Side-chain preferences of a minibinder against an actinomycete peptidoglycan-binding domain

A tryptophan on a short strand is the landmark of the site studied here, on a peptidoglycan-binding domain-containing protein from Actinomycetes. All structures and outcomes come from computational prediction, and no binding was measured.

Target: MAVSVAMLGSGLLGVATATPASAATPTCDWVGSYAGAWVPMHRGTSTVNCNMVQGTNSPAVQKLQYSMNLCYGENLSLDGDFGPATKAALIRTQRKAGTPADGQYGPNTRTAMYHQAINGGCTRVP

Starting minibinder, 94 residues: SFAERIIEKYKDLSDKEADELIKKGKKYFKDPQLAKMMEDFVKALVSKKGRKFVKNFLNMSDEDQIEQTSGHYGISEETAKKFIKKLKEFLEEQ

Predicted complex (target, then binder):
Amino acid sequence: MAVSVAMLGSGLLGVATATPASAATPTCDWVGSYAGAWVPMHRGTSTVNCNMVQGTNSPAVQKLQYSMNLCYGENLSLDGDFGPATKAALIRTQRKAGTPADGQYGPNTRTAMYHQAINGGCTRVP
Amino acid sequence: SFAERIIEKYKDLSDKEADELIKKGKKYFKDPQLAKMMEDFVKALVSKKGRKFVKNFLNMSDEDQIEQTSGHYGISEETAKKFIKKLKEFLEEQ
């Protein structure tokens, strides 16, 4: 019966393909080059589409701290620890960059803020 | 492991001992950039929060340590390799 085809996928296919899990963004935990800058990256997939939030500790957090010190005049310890001071600096950076200032680094913040350019100075990346 | 030996060696320094170690680290290099990098590393090593990062860094492979140092400071991998070799020598000598 043709009815089974039209009805069958909606419950499984629609829900499964539309769930937040299918859009999950991995944690940035590494540093790599991308579009002429040094940026936070997810090591396992080499994607720049990654997030960092308070409570993380990694080379990616250290790079975020370095980039905010270099490009936004912050004075963070380069300890790779995403603590309250790093979150506060990120909120200030996000406000200057014109993106929602929620204190979480993700793809929207990546494209809005400046990062250390490979050839010196600061640049934005896609 | 090397990382565990280094962390144990330096985790319980007094404030004065930590300050002295930082000063020794700064003087270990003539090049001002490398001296600053050493200062940053030793400051992390003597701090409670920074020791977690330092332990994880020292547990990386040699290739990963070089790559991440190069990307963090924006320096060549050749310079990063030389820095890391001298860093490890410094940490063992103290």

On the target, this tryptophan, W30, is joined by V31, a helix carrying P59, Q62, K63 and Y66, and loops bearing R43, N57 and D79. The binder approaches mainly with its fourth and fifth helices. Each step makes replacements in the best binder so far, the current lead, and is compared with it.

Step 1. G71R adds a side chain in binder helix 5, where glycine offers only a backbone hydrogen bond to target K63. Predicted affinity increases, and the variant becomes the current lead. Arginine keeps that bond, lies against target V31, G32 and W38, and hydrogen bonds to the V31 backbone, while binder E67 gains a bond to target W30. The long side chain probably fills unused space.

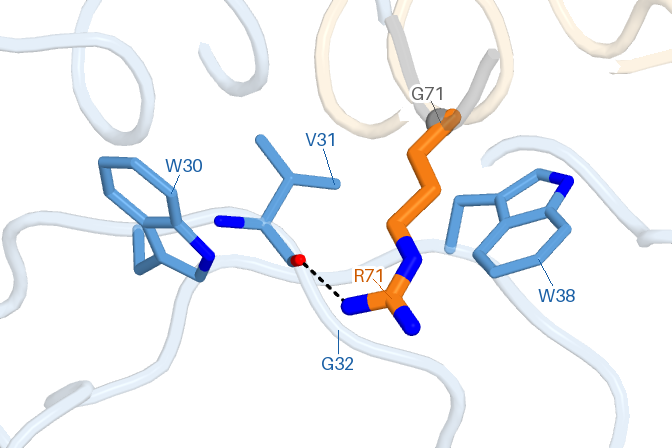
G71R beside target W30, V31, G32 and W38, with the old residue in gray, the new in orange and the target in blue. Dashes in these pictures mark polar contacts in a single prediction; a bond that most other predictions lack is treated as absent in the text.

Step 2. K52N shortens a lysine in helix 4 that rests against target N57. The variant is a poorer predicted binder and is set aside. Asparagine scarcely reaches N57, suggesting that length matters, and the backbone of binder Y73 loses a hydrogen bond to target Q116.

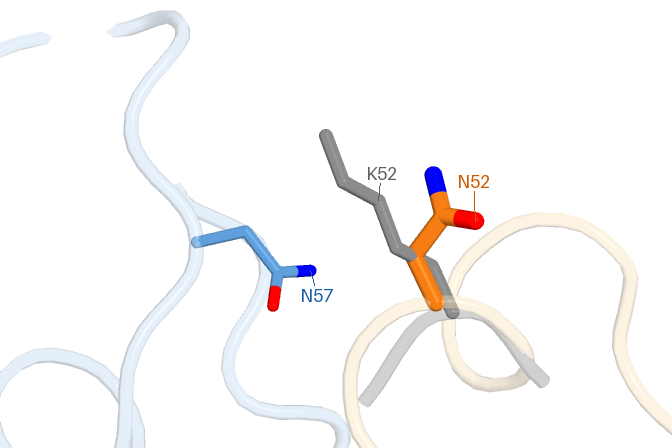
K52N with target N57.

Step 3. D64W replaces a helix 5 aspartate that contacts target W30 and forms a salt bridge with target R43. Predicted affinity decreases sharply, and the lead stands. No reliable complex emerges; lost charge and added bulk are both plausible causes.

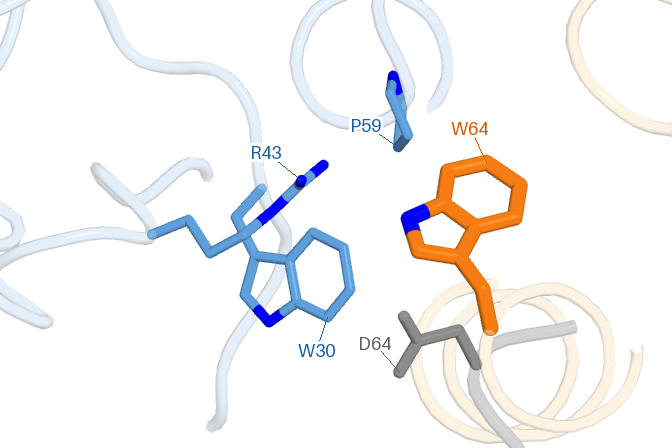
D64W with target W30, R43 and P59.

Step 4. D64E lengthens the same aspartate by one carbon, keeping an acid opposite target R43. This is predicted to weaken binding greatly and is discarded. The binder cannot be placed with confidence, which suggests that charge alone is insufficient.

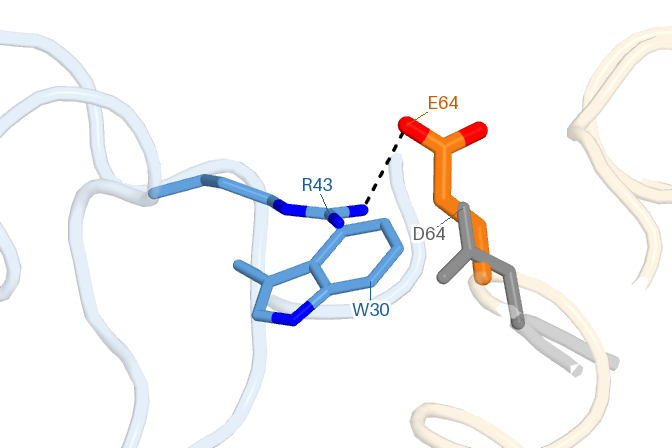
D64E with target W30 and R43.

Step 5. Q68L/G74Y alters a helix 5 glutamine, which touches target W30 and V31 and bonds to the V31 backbone, and a loop glycine that grazes target W38 and Q116. The pair is inferior by the score and is dropped. Leucine contacts W30, V31 and P59 but cannot form the side-chain bond, while tyrosine meets W38 and I118. Binder H72 gains a bond to target K63, but the backbones of binder R71 and Y73 lose theirs. Either replacement could be responsible.

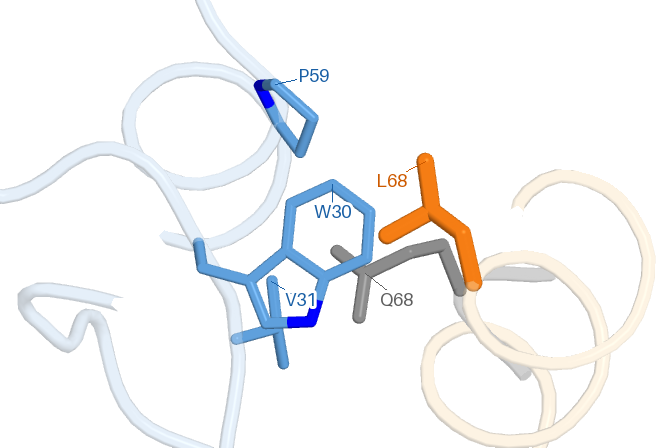
Q68L with target W30, V31 and P59.

Step 6. F53Y adds a hydroxyl to the helix 4 ring nestled among target S58, P59, Q62, D79 and G80. Predicted affinity decreases, so phenylalanine stays. Tyrosine bonds to Q62 but loses S58, P59 and G80, as though accommodating the hydroxyl displaces the ring.

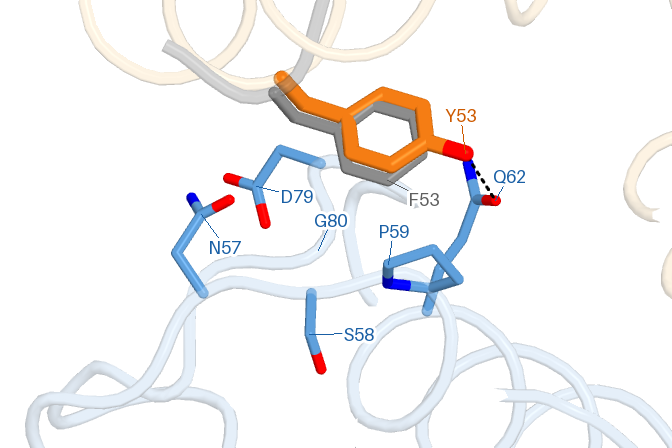
F53Y with target N57, S58, P59, Q62, D79 and G80.

Step 7. K49E/Q68R changes a helix 4 lysine lying loosely near target D79 and D81, along with the glutamine against target W30 and V31. The result is a much poorer predicted binder and is rejected. No dependable arrangement is found. Glutamate might be repelled by the aspartates, or arginine might fit badly; the two are not separated.

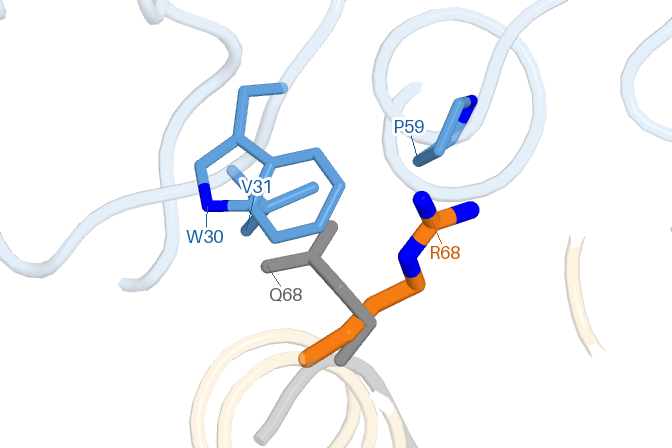
Q68R with target W30, V31 and P59.

Step 8. M60S/R71K shrinks a loop methionine touching target W30 and P59 and exchanges the arginine bonded to the target V31 backbone. By the score it is far inferior, and neither is kept. With no trustworthy complex to inspect, lost nonpolar surface and the missing guanidinium group both remain possible explanations.

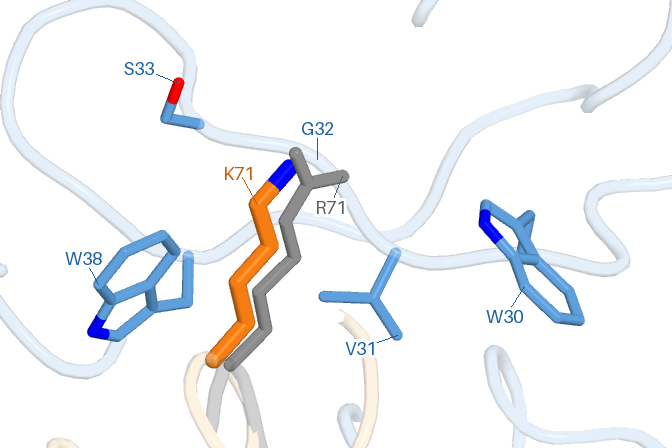
R71K with target W30, V31, G32, S33 and W38.

Step 9. D40L makes a helix 3 aspartate, which leans on target L78, nonpolar. Predicted affinity decreases steeply, leaving the lead unchanged. The binding mode becomes uncertain, and the original contact does not explain why.

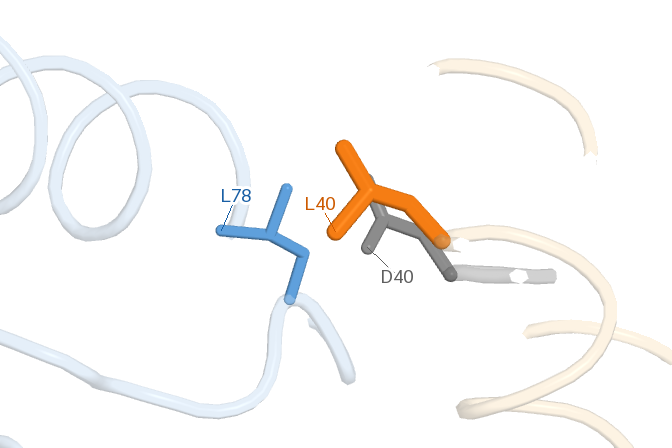
D40L with target L78.

Step 10. Q68H puts an imidazole in place of the glutamine that touches target W30 and bonds to the V31 backbone. This is predicted to strengthen binding greatly and becomes the current lead. Histidine gives up V31, rests against W30 and P59, and hydrogen bonds to target Q62; binder E67 also settles against W30. A compact, polar ring seems to suit this gap by combining flat packing with a hydrogen bond.

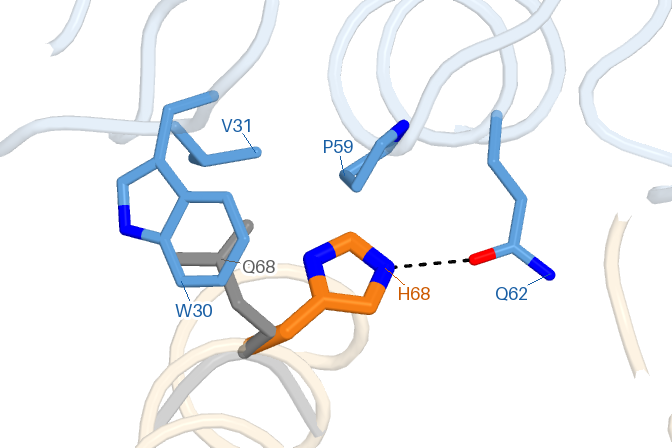
Q68H with target W30, V31, P59 and Q62.

Step 11. H72S trims a helix 5 histidine that lies against target Q62 and Y66 and bonds through its backbone to K63. The variant is a far poorer predicted binder and is abandoned. Serine keeps the backbone bond and forms a bond to Q62, but loses the packing on Q62 and Y66, which is probably worth more.

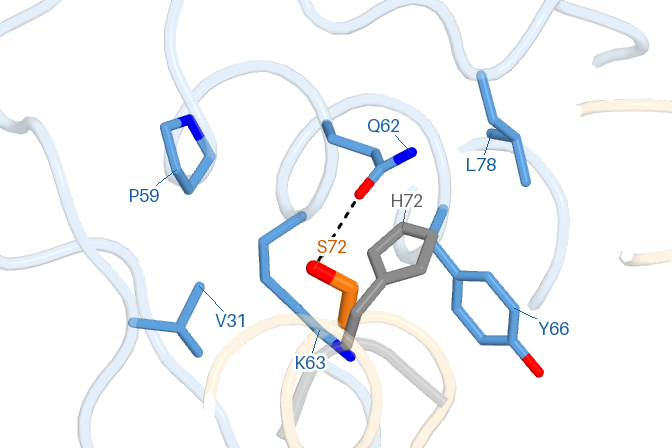
H72S with target V31, P59, Q62, K63, Y66 and L78.

Step 12. R71L replaces the arginine that covers target V31 and W38 and bonds to V31 and K63. Predicted affinity decreases greatly, so arginine remains. Leucine still touches V31 and W38, but both hydrogen bonds disappear, suggesting that nonpolar contact is not enough.

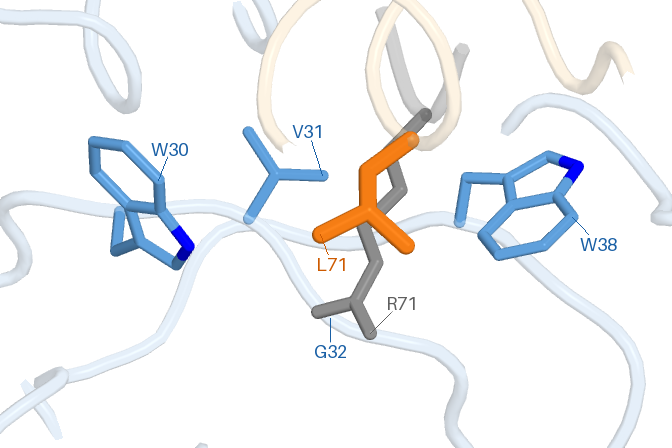
R71L with target W30, V31, G32 and W38.

Step 13. D64N/E67D neutralizes the aspartate paired with target R43 and shortens the helix 5 glutamate bonded to target W30. The combination is far inferior by the score and is not retained. Asparagine hydrogen bonds to R43, binder D67 takes over the salt bridge while keeping W30, and binder R71 loses its backbone bond to target K63. Relocating the charge appears not to compensate, although either replacement may contribute.

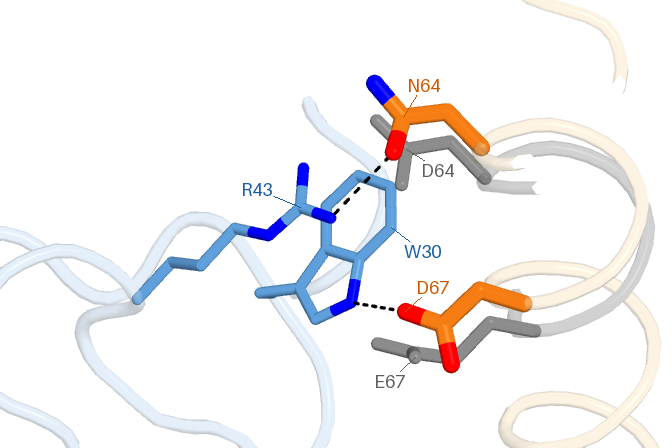
D64N/E67D with target W30 and R43.

Step 14. D64L substitutes a nonpolar side chain of similar shape for the aspartate against target W30 and R43. It is predicted to weaken binding severely and is discarded. Leucine preserves the W30 contact but loses the salt bridge. Taken with step 4, this implies that both charge and short reach matter.

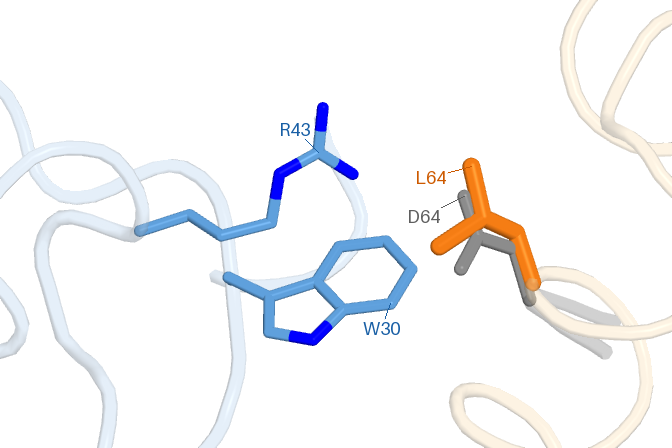
D64L with target W30 and R43.

Step 15. H72L/Y73R changes neighbors in helix 5: the histidine against target Q62 and Y66, and a tyrosine that touches Y66 and bonds through its backbone to target Q116. The pair gives a better predicted binder, now the current lead. Leucine keeps the histidine's contacts and adds packing on K63, while arginine preserves those of tyrosine. Closer nonpolar contact with the target helix may explain the gain, but the credit belongs to the pair.

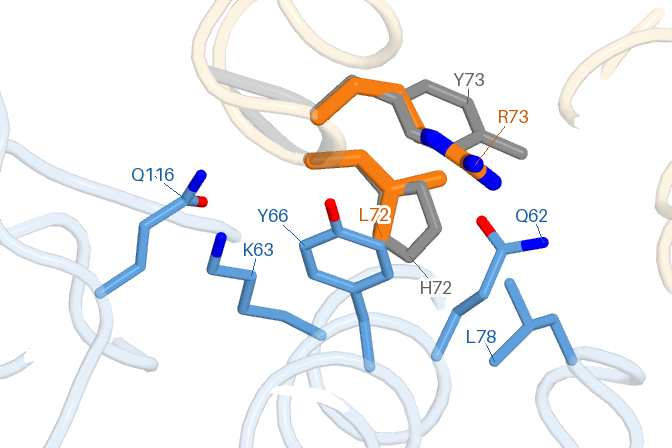
H72L/Y73R with target Q62, K63, Y66, L78 and Q116.

Step 16. A44V enlarges a helix 3 alanine that only brushes target L78. Predicted affinity is essentially unchanged, and alanine stays. Valine reaches L78 and D79, but binder K52 leaves target N57, perhaps offsetting the added contact.

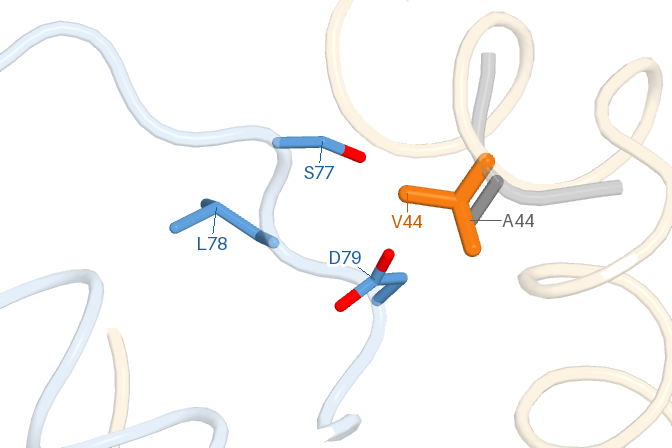
A44V with target S77, L78 and D79.

Step 17. G50F/D64E replaces a helix 4 glycine just within reach of target D79 and lengthens the aspartate paired with target R43. Predicted affinity decreases heavily, and the lead holds. Phenylalanine meets target S77 and D79, while binder D40 and K52 lose their contacts. Glutamate keeps the salt bridge, yet its failure alone in step 4 makes it a suspect, without clearing phenylalanine.

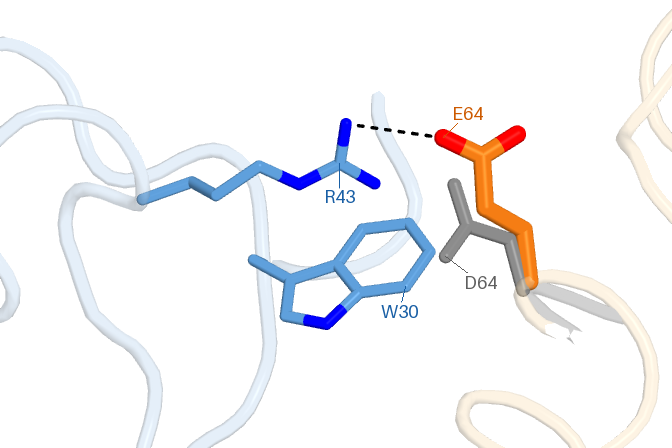
D64E with target W30 and R43.

Step 18. R71M offers a flexible, uncharged chain in place of the arginine against target V31 and W38. The variant is inferior by the score and is not adopted. Methionine touches W30, V31 and W38 and keeps the backbone bond to K63, which may be why it costs less than leucine did. Both lack the hydrogen bond to V31.

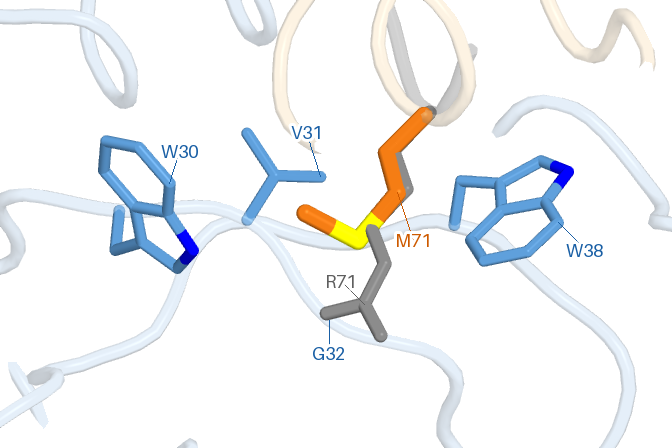
R71M with target W30, V31, G32 and W38.

Step 19. L72I/R73A alters the leucine against target Q62, K63 and Y66 and the arginine that also touches Y66. Together they make a much poorer predicted binder and are rejected. The backbone bonds survive, but neither new side chain reaches Y66, a likely cause that echoes step 11.

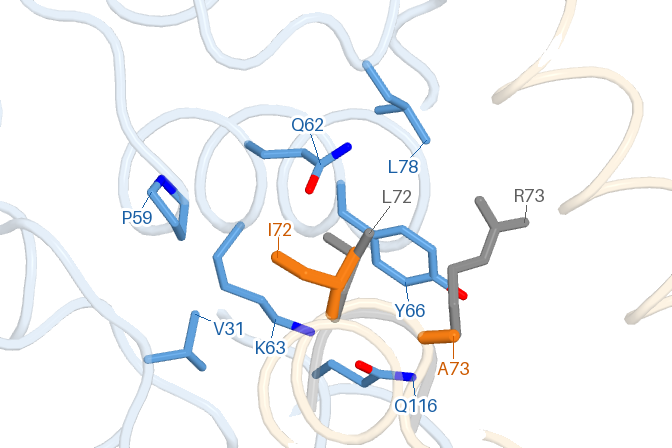
L72I/R73A with target V31, P59, Q62, K63, Y66, L78 and Q116.

The best design is that of step 15, carrying Q68H/G71R/H72L/Y73R. It is a far better predicted binder than the start, with a confidently modelled interface.

Final sequence: SFAERIIEKYKDLSDKEADELIKKGKKYFKDPQLAKMMEDFVKALVSKKGRKFVKNFLNMSDEDQIEHTSRLRGISEETAKKFIKKLKEFLEEQ

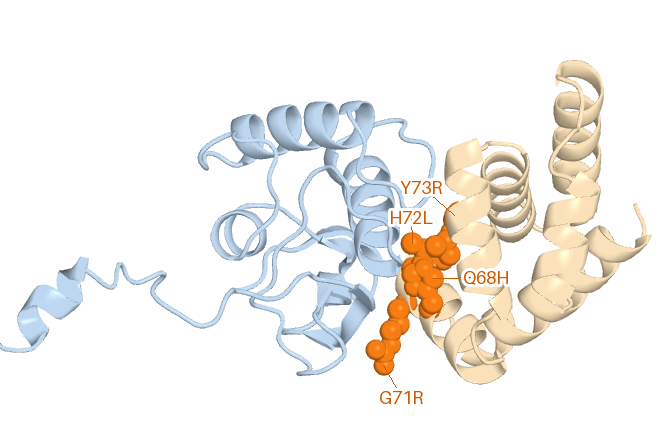
The final complex, with the target in pale blue, the binder in pale orange and side chains that differ from the start as orange spheres.

The predictions favor an interface carried by binder helix 5. Around target W30, they call for a short acid at binder position 64 to pair with R43, a histidine at 68 to span W30, P59 and Q62, and an arginine at 71 to cover V31 and W38 while bonding to the V31 backbone. Binder positions 72 and 73 do best with side chains that reach target Y66, here leucine and arginine. In support, they favor phenylalanine at 53, lysine at 52 and aspartate at 40; binder M60 and E67 also flank W30, although neither is tested alone. They argue against lengthening or neutralizing the acid at 64, nonpolar replacements at 40 or 71, a hydroxyl on the ring at 53, and any change that leaves target Y66 uncovered.